Designing an antibody Fv against a winged helix-turn-helix regulator

The starting design is an antibody Fv that sits across helices and adjoining loops and strands of its target, a winged helix-turn-helix transcriptional regulator from an Anaerolineae bacterium. All structures and binding outcomes here are computed predictions, not assay results.

Target: MVAKIQKMQEVDAETAAVVAETFKILADPTRVRLLAVLATREVCVSELTQLLEMEQSAISHQLRTLRALRLVRNRKVGRQVYYSLEDHPIRDLLTQGVAYAHLD

Starting design: VH: EVKLVESGGGLVKPGGSLKLSCAASGFTSKYTLMSWVRQTPEKRLEWVVSITYSGYADYLDSVKGRFTVSRDNARNILYLQMTSLRSEDTAMYFCARRSLLLLPASPPNFVWGAGTSVTVSS VL: DVLMTQTPLSLPVSLGDQASISCRSSQTLEILEGDDLLDWFLQKPGQSPKLLIYKASNRASGVPDRFSGSGSGTDFTLKISRVEAEDLGVYYCFQSAYPPETFGGGTKLEIK

Numbering is sequential along each chain. Binder residues are marked VH or VL, and unmarked residues belong to the target.

The Fv surrounds an arginine-rich patch. VH D58 forms a salt bridge with R67 and VL E101 with R70, while VL Y98 lies against R64 and VH Y56 against R73. Elsewhere, VH Y31 rests on H88 and P89, and VL D35 pairs with K24 close to E21.

1. VH T52K with VH Y56R is expected to hurt greatly. Originally, VH T52 grazes E86, and VH Y56 lies on R73 and hydrogen-bonds to N74. The variant cannot be placed reliably, so its contacts are unknown. Adding positive charges near the target's arginines plausibly causes repulsion.

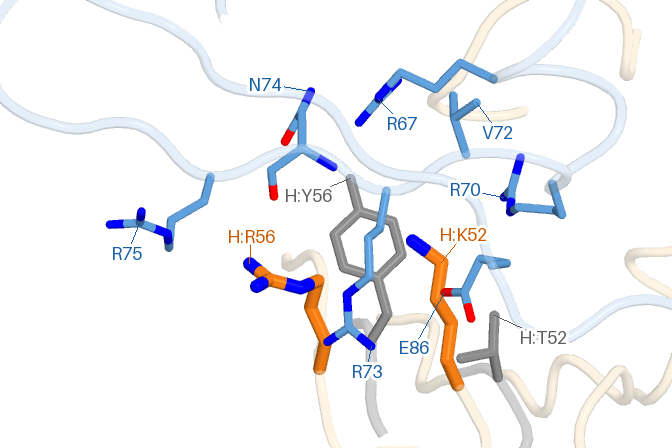
VH T52K and VH Y56R are laid onto the earlier pose near R73, N74 and E86, with old side chains gray, new ones orange and target residues blue. Only one of the repeated predictions is pictured each time, with dashes for its possible hydrogen bonds; the text follows the consensus of the predictions, so the two can differ.

2. VH L101F with VH A105S performs about as well in silico as the baseline, still the starting design. The phenylalanine meets H88 where the leucine met P89, and VH 105 has no lasting contact either way. Backbone hydrogen bonds to H88 and K24 disappear, perhaps offsetting any benefit of the ring.

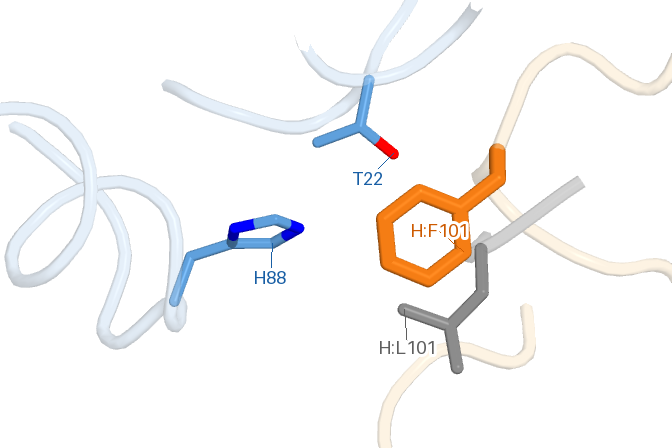
VH L101F is shown near T22 and H88, with the old binder laid onto the new pose.

3. VH Y56G with VL N58T is expected to make little difference. Glycine gives up the packing against R73 and the hydrogen bonds to N74, while VL 58 stays out of contact. VH P104 settles against L69, which may compensate, or the tyrosine may matter less than its contacts suggest.

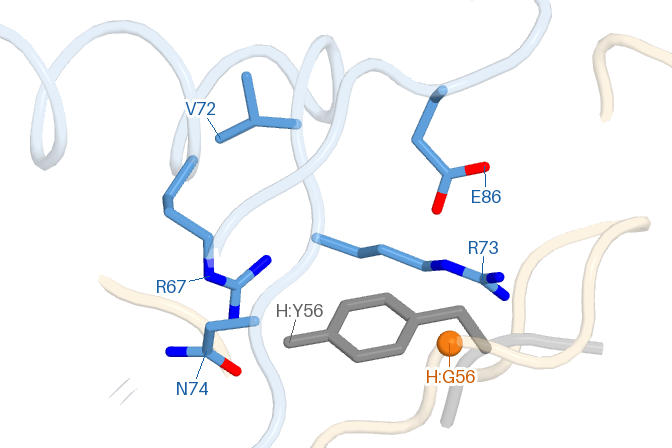
VH Y56G is shown with R73, N74 and E86.

4. VH L101F with VL D35T leaves predicted binding about level. The phenylalanine reaches both H88 and P89. The threonine hydrogen-bonds to E21, removing a close approach of like charges but also the salt bridge to K24. Contacts from VH L100 to H88 and VL P99 to A68 are lost too, so gains and losses may cancel.

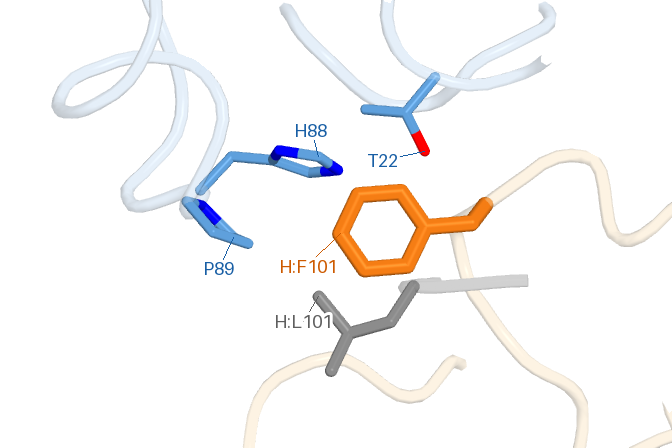
VH L101F is shown with T22, H88 and P89.

5. VH D58Y with VL T28D roughly matches the baseline in silico. VH 58 trades its salt bridge with R67 for a hydrogen bond to R70, which also gains one from the VL S96 backbone. VL 28 makes no stable contact. The exchange of polar partners appears to be an even one.

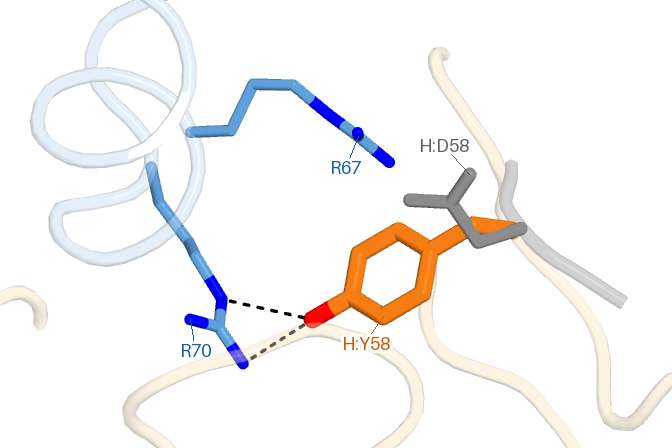
VH D58Y is shown with R67 and R70.

6. VH D58T with VL E30M is expected neither to help nor to hurt. The threonine loses the R67 salt bridge without replacing it, and VL 30 remains off the interface. That bridge therefore seems dispensable in the starting design, which remains the baseline.

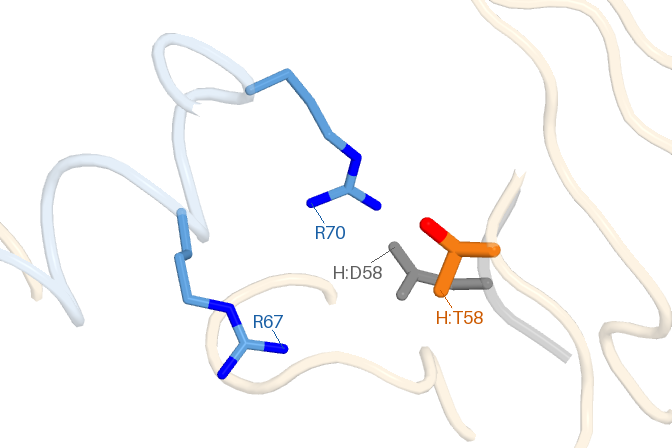
VH D58T is shown with R67 and R70.

7. VH P104S with VL Y98E outperforms the baseline in silico and replaces it. The proline only brushed E21, whereas serine hydrogen-bonds to it through both side chain and backbone, and has the amide hydrogen that proline lacks. VL E98 replaces tyrosine packing with salt bridges to R64 and R67, as VH D58 releases R67. VH S106 also gains a hydrogen bond to E14. Both substitutions suit their surroundings, and the credit cannot be divided.

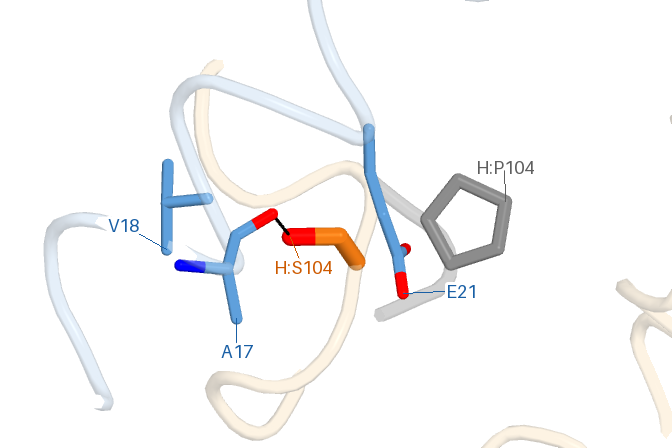
VH P104S is shown with A17, V18 and E21.

8. VL I31L with VL E101Y underperforms the new baseline in silico. The leucine stays against A68 but packs with T65 in place of L69. The tyrosine reduces the R70 salt bridge to a hydrogen bond. The Fv shifts, moving VH Y31 from H88 and P89 to E14 and V18. Lost charge pairing is a plausible cost, though either substitution could be responsible.

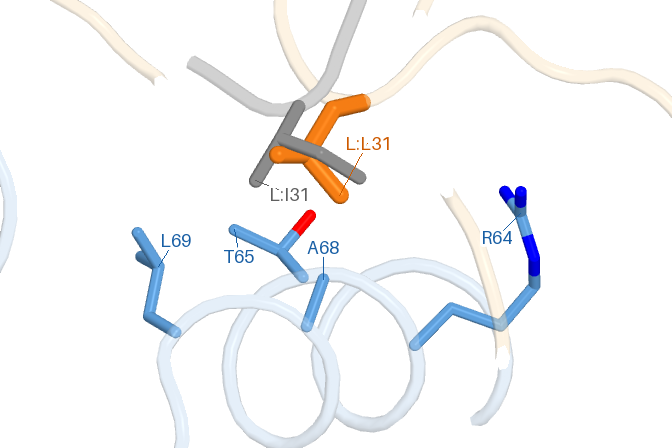
VL I31L is shown with T65, A68 and L69.

9. VH S54G with VL E33P is expected to help, and both pass into the baseline. Glycine drops the hydrogen bonds to R73 and E86, proline loses a backbone hydrogen bond to K24, and VL L32 leaves K24 as well. These losses do not explain the improvement. Proline may favor a useful loop shape, but that is conjecture.

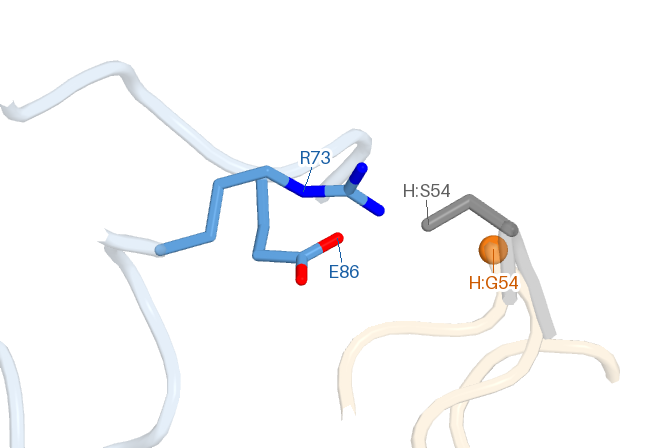
VH S54G is shown with R73 and E86.

10. VH A105H with VL L37S is expected to hurt. The alanine lightly touched E14 and the leucine A68, and neither replacement holds a contact. VH D58 gains a salt bridge to R70, so the contacts offer little explanation. The original residues may help support their loops.

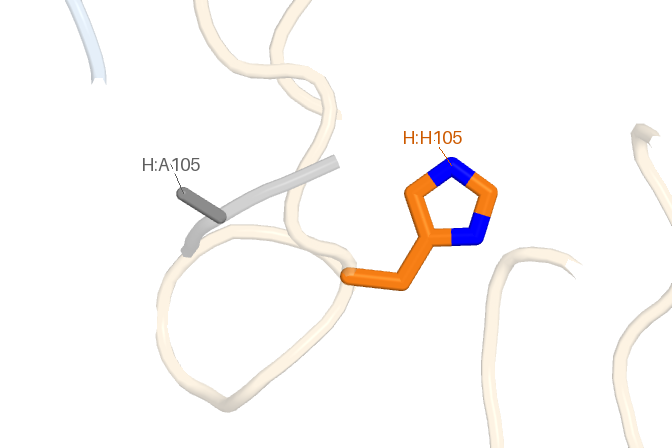
VH A105H is shown with the old binder laid onto the new pose and no target residue near enough to draw.

11. VH G54S with VL D35I outperforms the baseline in silico and is carried forward. The restored serine hydrogen-bonds to E86. The isoleucine has no lasting contact, so the K24 salt bridge goes, but so does the negative charge beside E21. The pose shifts: VH Y31 moves from H88 and P89 to V18, VH T52 meets R70, and VH D58 regains R67. Relief of repulsion may contribute, although removing the same charge in variant 4 brought no net gain.

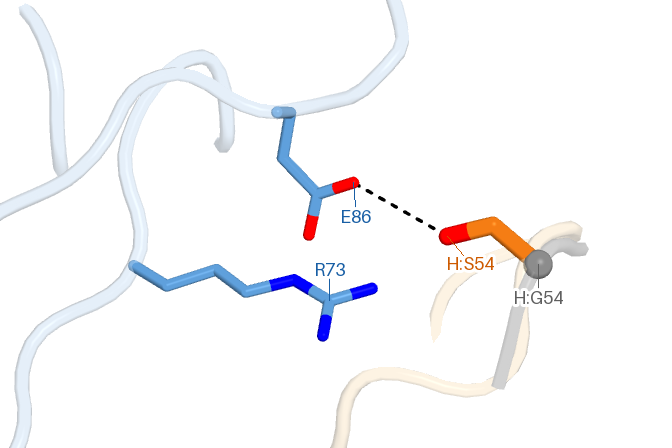
VH G54S is shown near R73 and E86, with the old binder laid onto the new pose.

12. VH D58P with VH L102F underperforms in silico. Proline forfeits salt bridges to R67 and R70, while phenylalanine keeps the L69 contact but loses a backbone hydrogen bond to E21. The Fv shifts, and VH S50 and VH T52 let go of R70. Since VH 58 tolerated other residues earlier, the cost may come from proline's backbone constraint, a greater role for aspartate in this baseline, or the phenylalanine.

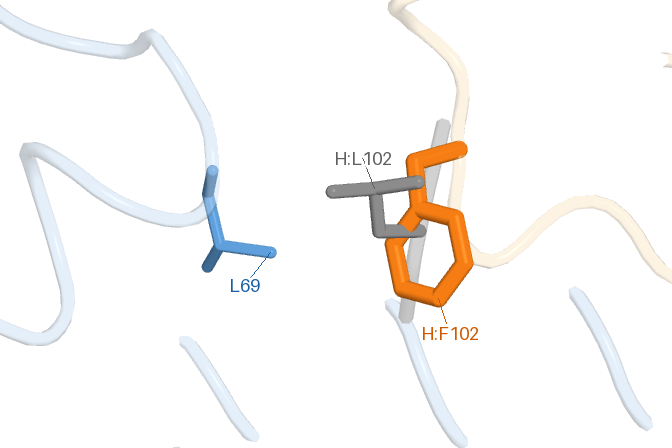
VH L102F is shown near L69, with the old binder laid onto the new pose.

13. VH Y56P with VH L101F is expected to hurt. Proline touches E86 instead of R73 and N74, while phenylalanine adds A17 to the leucine's contacts with V18 and E21. Earlier variants tolerated both VH L101F and VH Y56G, so proline may be distorting its loop, though those comparisons used a different baseline.

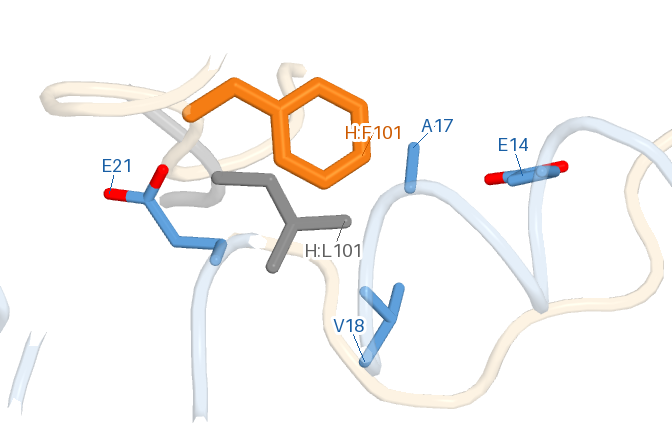
VH L101F is shown with A17, V18 and E21.

14. VH S29R with VH T52D underperforms by a wide margin in silico. Arginine turns a hydrogen bond with E14 into a salt bridge. Aspartate, however, loses the threonine's packing against R70 and sits near the like-charged E86, and R70 also loses contacts with VH S50 and VL P99. Together with variant 1, this suggests that VH 52 tolerates neither charge, although neither was tested alone.

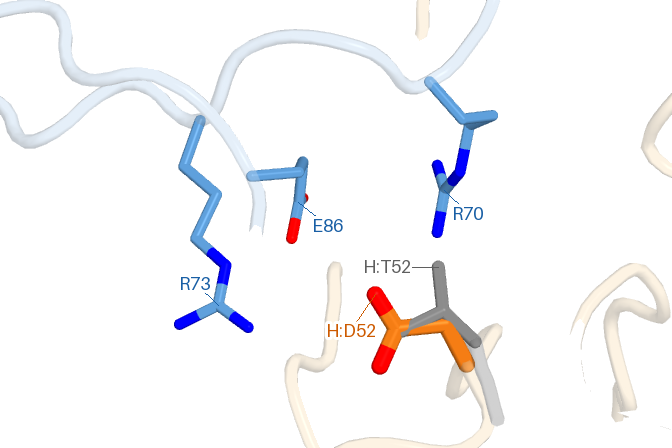
VH T52D is shown with R70, R73 and E86.

15. VL I31Y with VL A97Q is expected to hurt severely. Tyrosine keeps the T65 contacts and extends over A68 and L69, while glutamine, like alanine, only skims that helix. VH L103 loses its packing with L69 and its backbone hydrogen bond to K24, and VL T28 loses its bond to R64. The larger side chains may crowd out neighboring loops.

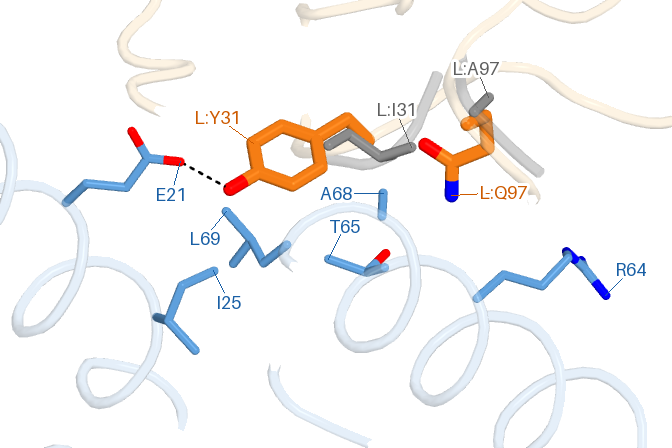
VL I31Y and VL A97Q are shown with R64, T65, A68 and L69.

The best design is variant 11, which far outperforms the start in silico and has a confidently predicted interface. It carries VH P104S, VL E33P, VL D35I and VL Y98E, with VH 54 back at serine.

Final design: VH: EVKLVESGGGLVKPGGSLKLSCAASGFTSKYTLMSWVRQTPEKRLEWVVSITYSGYADYLDSVKGRFTVSRDNARNILYLQMTSLRSEDTAMYFCARRSLLLLSASPPNFVWGAGTSVTVSS VL: DVLMTQTPLSLPVSLGDQASISCRSSQTLEILPGIDLLDWFLQKPGQSPKLLIYKASNRASGVPDRFSGSGSGTDFTLKISRVEAEDLGVYYCFQSAEPPETFGGGTKLEIK

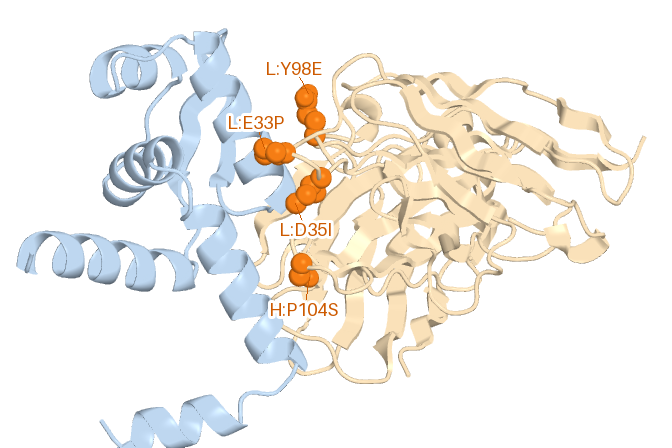
The final complex is shown with the target pale blue, the binder pale orange and side chains that differ from the start as orange spheres.

The predictions favor acidic side chains facing the target's arginines: VL E98 at R64, VL E101 at R70, and the initially replaceable VH D58 at R67 and R70. Around E21 they favor uncharged residues. The leucines at VH 101 to 103 cover V18, E21, K24 and L69, and the backbone from VH 102 to VH S104 supplies hydrogen bonds. Proline at VL 33 and isoleucine at VL 35 are favored as a pair over the original acids, though neither is a main contact.

The modelled interface also favors a small neutral residue at VH 52 and keeping VL I31 against T65. Judging from paired substitutions, the changes to avoid are a charge at VH 52, proline at VH 56 or VH 58, loss of the acid at VL 101, and added bulk at VL 31 and VL 97 together.